Fitting a nanobody to a Trametes cubensis DRBM domain

How can a binder cover a hydrophobic patch while accommodating the charges and backbone groups around it? That is the problem at this site on the DRBM domain-containing protein of Trametes cubensis, where aliphatic and aromatic side chains lie among glutamates and histidines. All structures and binding effects here are computed rather than measured.

Target sequence: MWGYLPQLNQWGGTALNWETERVGGKDHIPIFKAIPVYHGERLEVFAAQGESKKAAKENAAALMAQSGHC

Starting nanobody: QVQLQESGGGLVQAGGSLRLSCTASGRDFRVVAAGWFRQAPGKEREFVATVNWRGGITDYADSVKGRFTISRDNAKNTVYLQMNSLKPEDTAVYYCAAVTLDLGGDGRLKQYWGQGTQVTVSS

Structure prediction before any mutation:
Amino acid sequence: MWGYLPQLNQWGGTALNWETERVGGKDHIPIFKAIPVYHGERLEVFAAQGESKKAAKENAAALMAQSGHC
Amino acid sequence: QVQLQESGGGLVQAGGSLRLSCTASGRDFRVVAAGWFRQAPGKEREFVATVNWRGGITDYADSVKGRFTISRDNAKNTVYLQMNSLKPEDTAVYYCAAVTLDLGGDGRLKQYWGQGTQVTVSS
Repeated sequence: MWGYLPQLNQWGGTALNWETERVGGKDHIPIFKAIPVYHGERLEVFAAQGESKKAAKENAAALMAQSGHC
Repeated sequence: QVQLQESGGGLVQAGGSLRLSCTASGRDFRVVAAGWFRQAPGKEREFVATVNWRGGITDYADSVKGRFTISRDNAKNTVYLQMNSLKPEDTAVYYCAAVTLDLGGDGRLKQYWGQGTQVTVSS
């Protein structure tokens, strides 16, 4: 079972979307940022980074799930 | 319809300390998480620290770990940022952000921003 991302996607359905972008990295080691967007609202408190878009989303999903609402 | 009010900013010498506060007010809401962000002149806004309300789980930017501590007082709907060992590089406008659950409406999560408070660290 991978982290919280499948759980949040199931909970949020079409209301939950993701903004991802590369925000840095050195020498082919990229850094990506992911922001959950819920009902059009950017929840930047739950933003996170990772070495891929998927990893950043997984980390952000963990922050959002730990709020206890999801 | 939640308002965030920051306080505690100011001018401090390098090596000094400041404590920022951010209080959420309004009707029919519950804070579920909050955090601090900062923006220096000519730079993009960056993450500083977050705390979830339920579990007290915190996260910090690498540049502030060991120096800054985020905490919360659930009864006062207030989040704090204790900033120790301040460096000139910490100079920025600090913004509070909070994610709330709407108890009086559609039950959606929403994020609010404060107006910002200036922190200036002189060498």

Numbering runs sequentially along each chain, with no antibody scheme. Swaps are always in the binder, and each variant is compared with the parent sequence, the best design so far.

1. Evaluate Asn52 to Leu with Leu101 to Arg: better binder, worse binder, or equivalent? Better, by prediction, and both swaps are kept. In CDR2, Leu52 trades a hydrogen bond to the target's Gln66 backbone for packing against that residue. In CDR3, Arg101 rests against target His69, as leucine did. Nonpolar contact may suit the first position and a long, polar-tipped chain the second, but their effects cannot be separated.

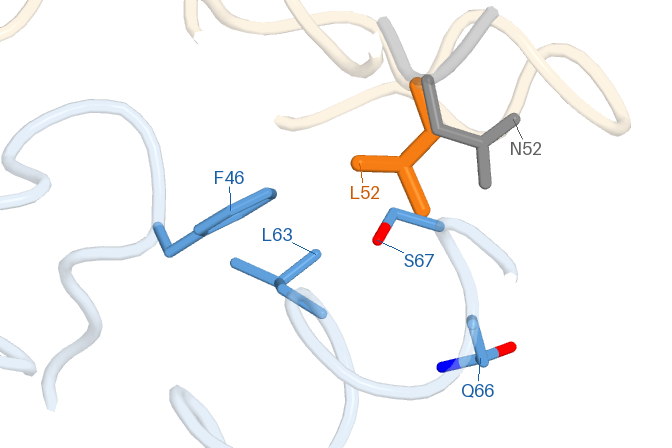
Asn52 to Leu near target Phe46, Leu63, Gln66 and Ser67, with the old side chain gray, the new one orange and target residues blue. Each close-up shows one of several predicted models, with close polar atoms joined by dashes; some don't hold up in repeat predictions, and the text doesn't count them.

2. What is the expected binding outcome of Gly35 to Leu? Probably much diminished binding. This CDR1 glycine only grazes target Val45, and with leucine no reliable complex emerges. There may be no room for a branched side chain here.

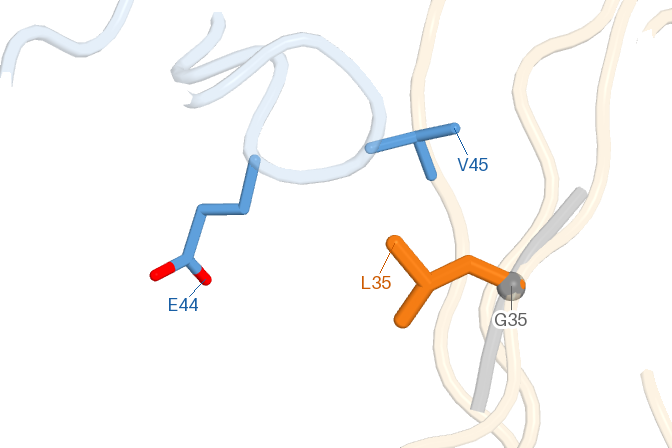
Gly35 to Leu beside target Glu44 and Val45.

3. Is Ile57 to Leu with Leu109 to Ile a gain, a loss, or neutral for binding? Neutral, as modelled, so the parent sequence stays. Leu57 in CDR2 loosens the contact with target Gln66, while Ile109 in CDR3 keeps target Tyr38 and Leu43 and adds His69. Both swaps preserve size and hydrophobicity, which may explain the tolerance.

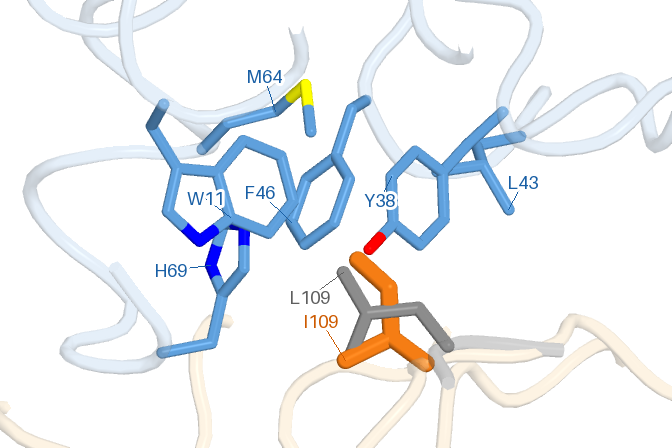
Leu109 to Ile among target Trp11, Tyr38, Leu43, Phe46, Met64 and His69.

4. Should Ala33 to His with Ala34 to Ser be considered a gain-of-binding variant? Yes, a gain is predicted, and both CDR1 swaps carry forward. Ala33 touched only target Phe46; histidine lies against Val45 as well and hydrogen-bonds to its backbone. Ser34 just brushes Val45, as alanine did. The binder's Val32, Thr50 and Arg54 also gain contacts. A ring that both packs and bonds is the likelier contributor, though it is not tested alone.

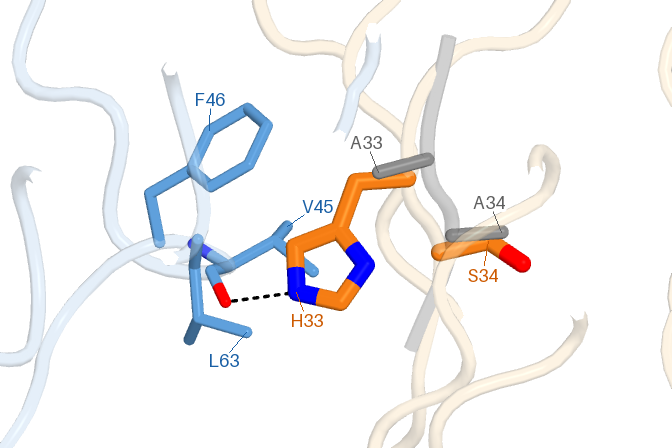
Ala33 to His and Ala34 to Ser near target Val45, Phe46 and Leu63.

5. Does Val31 to Ile give better affinity than the parent sequence has? No, predicted affinity is poorer. Neither side chain at this CDR1 position makes lasting contact with the target, so the contacts do not explain the loss.

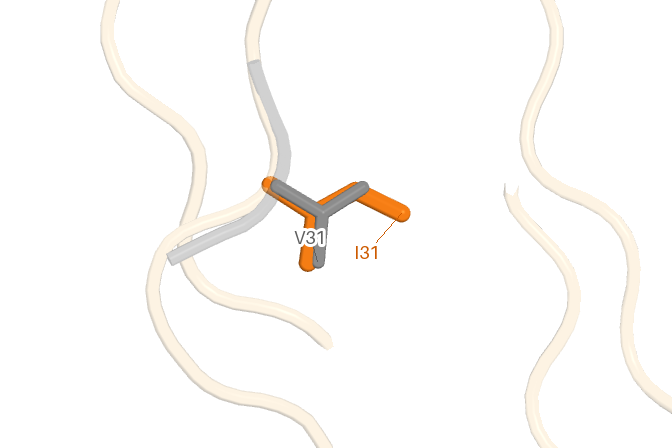
Val31 to Ile, with no target residue close enough to draw.

6. Evaluate Val99 to Phe: is binding better, worse, or equivalent? Far worse, in the prediction. Val99 in CDR3 nestles against the target's hydrophobic Leu43, Val45 and Phe46, whereas the phenylalanine variant finds no dependable binding geometry. The ring is probably too large for a space that valine already fills.

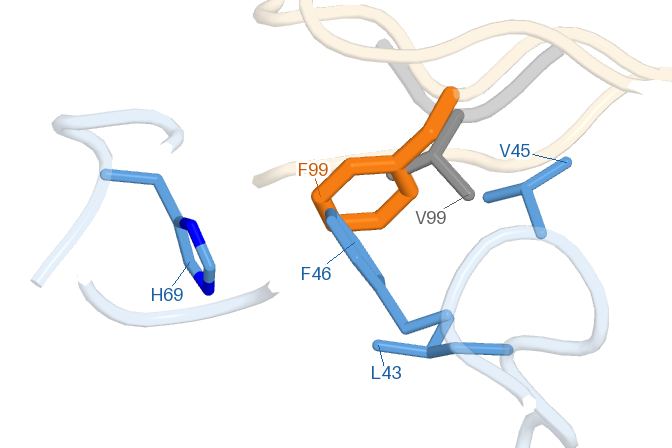
Val99 to Phe beside target Leu43, Val45, Phe46 and His69.

7. What is expected of His33 to Phe with Arg101 to Glu? Probably a steep fall in binding, and the complex can no longer be modelled with confidence. Phenylalanine cannot make histidine's hydrogen bond to the target's Val45 backbone. Glutamate reverses the charge of Arg101, which by now bonds to the backbone of target His69. Either swap could be responsible.

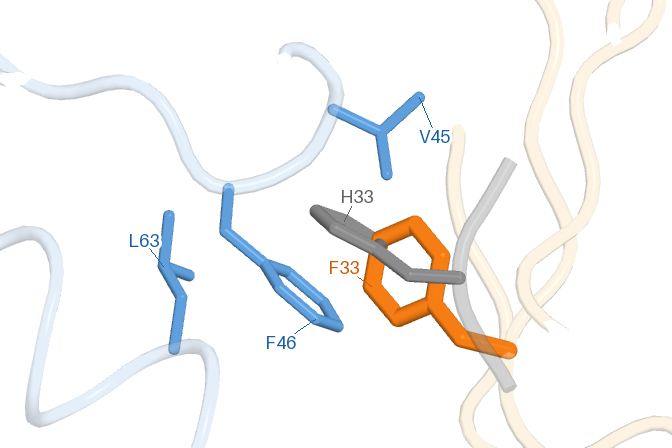
His33 to Phe near target Val45, Phe46 and Leu63.

8. Label His33 to Ala with Arg54 to Ser as gain, loss, or neutral. A predicted loss. Ala33 retains target Phe46 but gives up both packing and bonding to Val45. In CDR2, Arg54 lay along target Ser67 and Gly68, while serine only skims Gln66 and Ser67. New links elsewhere, including a salt bridge from binder Lys110 to target Glu41, apparently cannot make up for the shorter side chains.

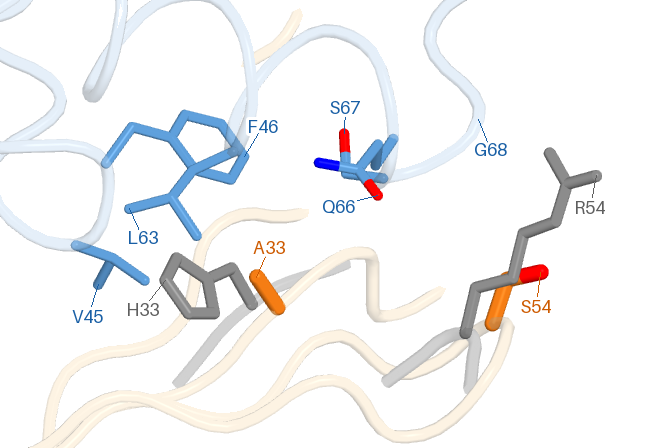
His33 to Ala and Arg54 to Ser near target Val45, Phe46, Ser67 and Gly68.

9. Should Gln111 to Pro count as a gain of binding? No, it is computed to be about neutral and is not adopted. This CDR3 glutamine hydrogen-bonds to target Glu41 and to the backbone of Glu44 and Val45. Proline loses those bonds and sits against Glu41 and Leu43, while binder His33 and Leu52 reach target Leu63. The bonds seem dispensable, perhaps because the new packing compensates.

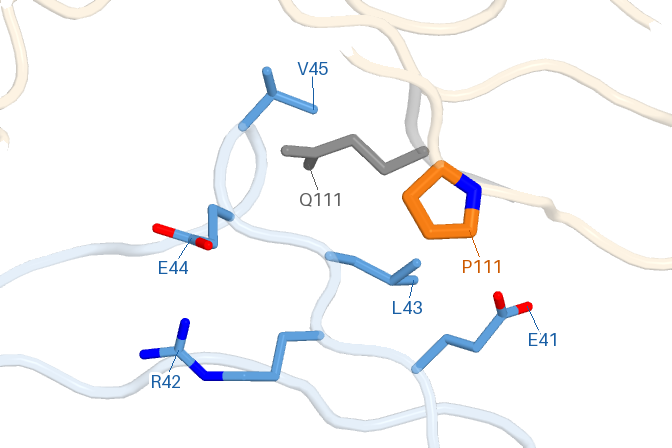
Gln111 to Pro along target Glu41, Arg42, Leu43, Glu44 and Val45.

10. Does Ile57 to Leu with Arg108 to Met improve affinity over the parent sequence? No, modelled affinity is poorer. Position 57 makes only glancing contact with either side chain. In CDR3, Met108 still lies against target Tyr38 and His39 but lacks arginine's hydrogen bond to His39, and binder Leu52 loses target Phe46. Since Leu57 appeared in a neutral variant earlier, the missing polar tip is the likelier cause.

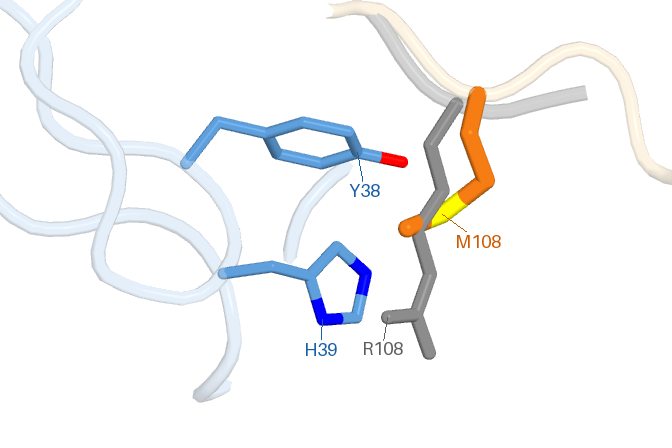
Arg108 to Met beside target Tyr38 and His39.

11. Evaluate Gly107 to Arg: better binder, worse binder, or equivalent? The prediction is a better binder, which becomes the parent sequence. Neither residue touches the target consistently, so contacts offer no explanation. A less flexible CDR3, or distant attraction to the target's glutamates, is only conjecture.

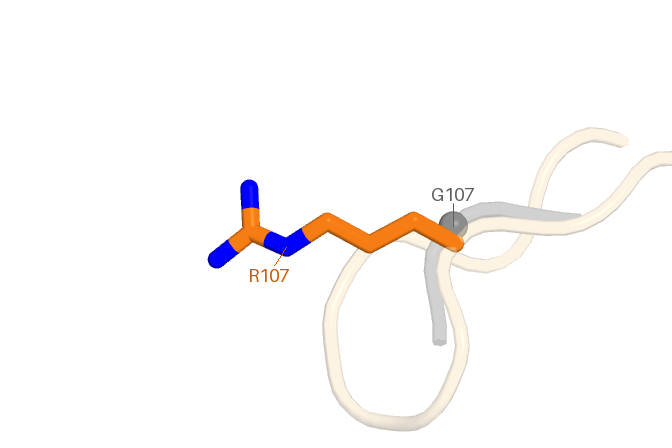
Gly107 to Arg, with no target residue close enough to draw.

12. What is the expected outcome of His33 to Ala with Arg54 to Ser, now alongside Arg107? Probably greatly diminished binding. Again position 33 lets go of target Val45, position 54 withdraws from Gly68, and binder Arg108 loses its bond to His39. The compensating salt bridge does not appear this time, which may contribute to the larger drop.

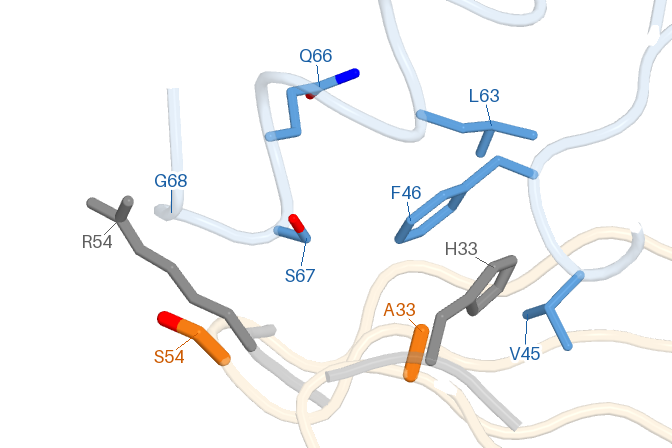
His33 to Ala and Arg54 to Ser near target Val45, Phe46, Ser67 and Gly68.

13. Is Gln111 to Glu a gain, a loss, or neutral? A large predicted loss. Glutamate keeps the hydrogen bonds to the target's Glu44 and Val45 backbone but puts a negative charge close to Glu44. Binder Thr50 and Arg108 also lose interactions. Because the shape hardly changes, and uncharged proline was tolerated, repulsion is the natural inference.

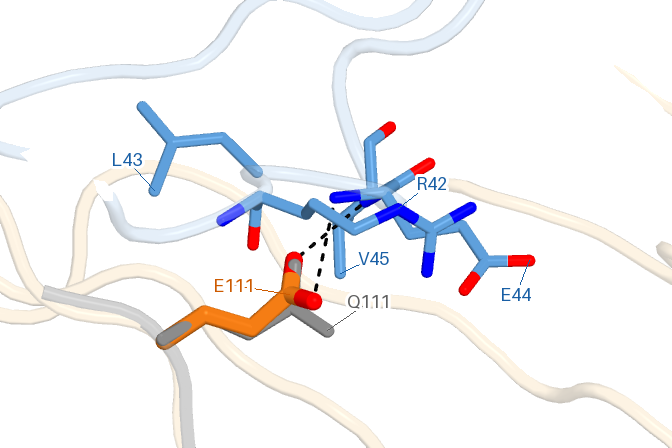
Gln111 to Glu beside target Arg42, Leu43, Glu44 and Val45.

14. Should Lys110 to Gln with Gln111 to Trp be considered a gain-of-binding variant? No, predicted binding falls sharply, with no trustworthy placement on the target. One swap removes a positive charge next to target Glu41; the other puts a bulky indole where glutamine fitted against Leu43 and Glu44. Lost attraction, crowding or both could be at work.

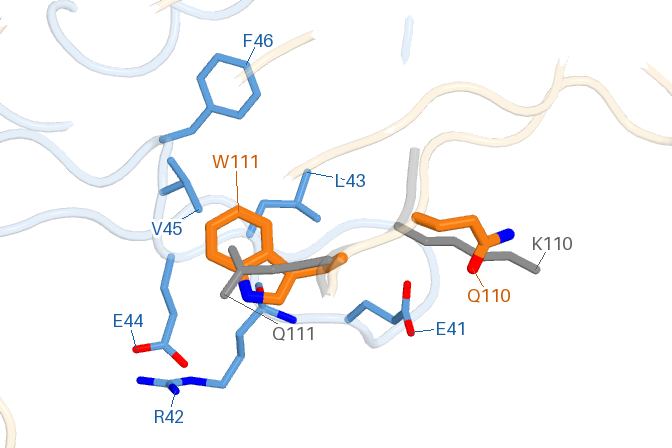
Lys110 to Gln and Gln111 to Trp, laid onto the parent's pose near target Glu41, Leu43, Glu44 and Val45.

15. Does Ala97 to Met give better affinity than the parent sequence has? No, computed affinity is far poorer. Alanine, at the base of CDR3, makes only slight contact with target Val45, and methionine leaves the binding arrangement uncertain. As at position 35, light contact apparently does not mean spare room.

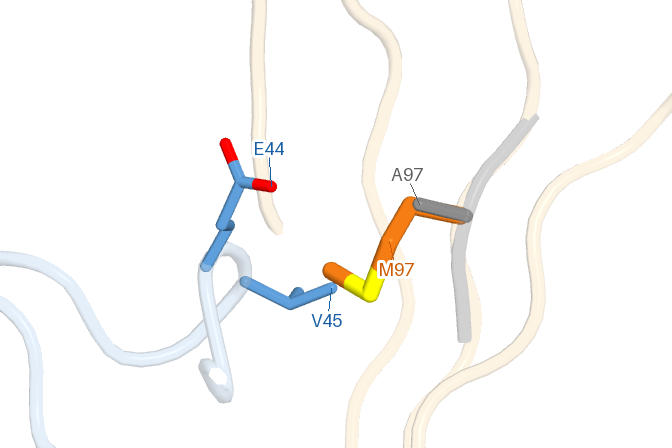
Ala97 to Met, laid onto the parent's pose near target Glu44 and Val45.

16. Evaluate Val99 to Ile with Leu109 to Phe: better, worse, or equivalent? Much worse, by prediction. Ile99 touches the same target residues as valine. Phe109 keeps target Trp11, Tyr38 and Leu43 and adds Phe46, Met64, His69 and Cys70, yet binder Val32 and Leu52 lose Phe46, and Phe37 loses Glu44. Extra bulk at either position may lever the rest of the interface away.

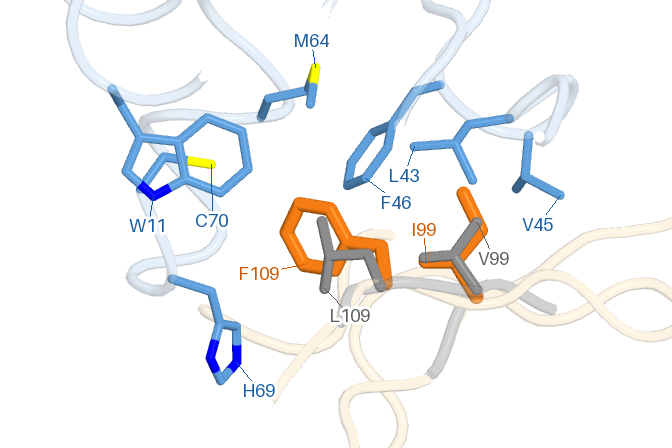
Val99 to Ile and Leu109 to Phe among target Trp11, Leu43, Val45, Phe46, Met64, His69 and Cys70.

The best design is variant 11, carrying His33, Ser34, Leu52, Arg101 and Arg107. It is predicted to bind far better than the starting nanobody, with a confidently modelled interface.

Final sequence: QVQLQESGGGLVQAGGSLRLSCTASGRDFRVVHSGWFRQAPGKEREFVATVLWRGGITDYADSVKGRFTISRDNAKNTVYLQMNSLKPEDTAVYYCAAVTRDLGGDRRLKQYWGQGTQVTVSS

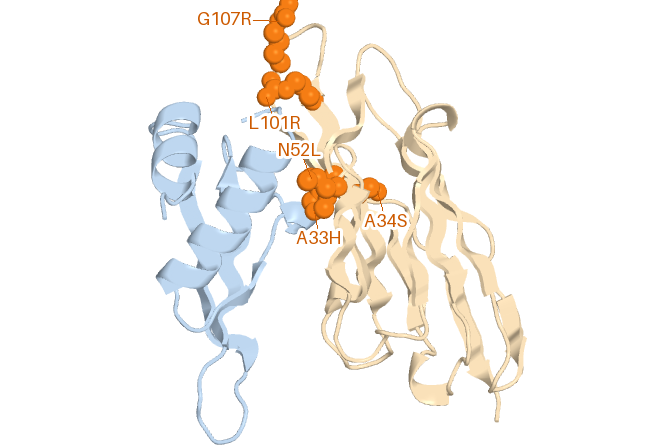
The final complex, with the target pale blue, the binder pale orange and the side chains that differ from the start as orange spheres.

What does this target want? The predictions favor modest hydrophobic side chains over its Leu43, Val45 and Phe46: valine at binder position 99, leucine at 52, and leucine or isoleucine at 109, supported by Val32, Thr50 and the framework's Phe37 and Trp113. At 33 they favor histidine, which both packs and bonds to the target's backbone. Around the rim they favor arginines at 54, 101 and 108, meeting target Ser67, His69 and His39 respectively, although these preferences, like those at 33, 52 and 109, rest on paired swaps. Arg107 helps without steady contact, and position 111 accepts uncharged glutamine or proline.

The predictions argue against enlarging Gly35 or Ala97, placing an aromatic ring at 99, or bringing a negative charge near target Glu44. Bulky rings at 109 and 111 are also suspect, however much surface they promise to cover.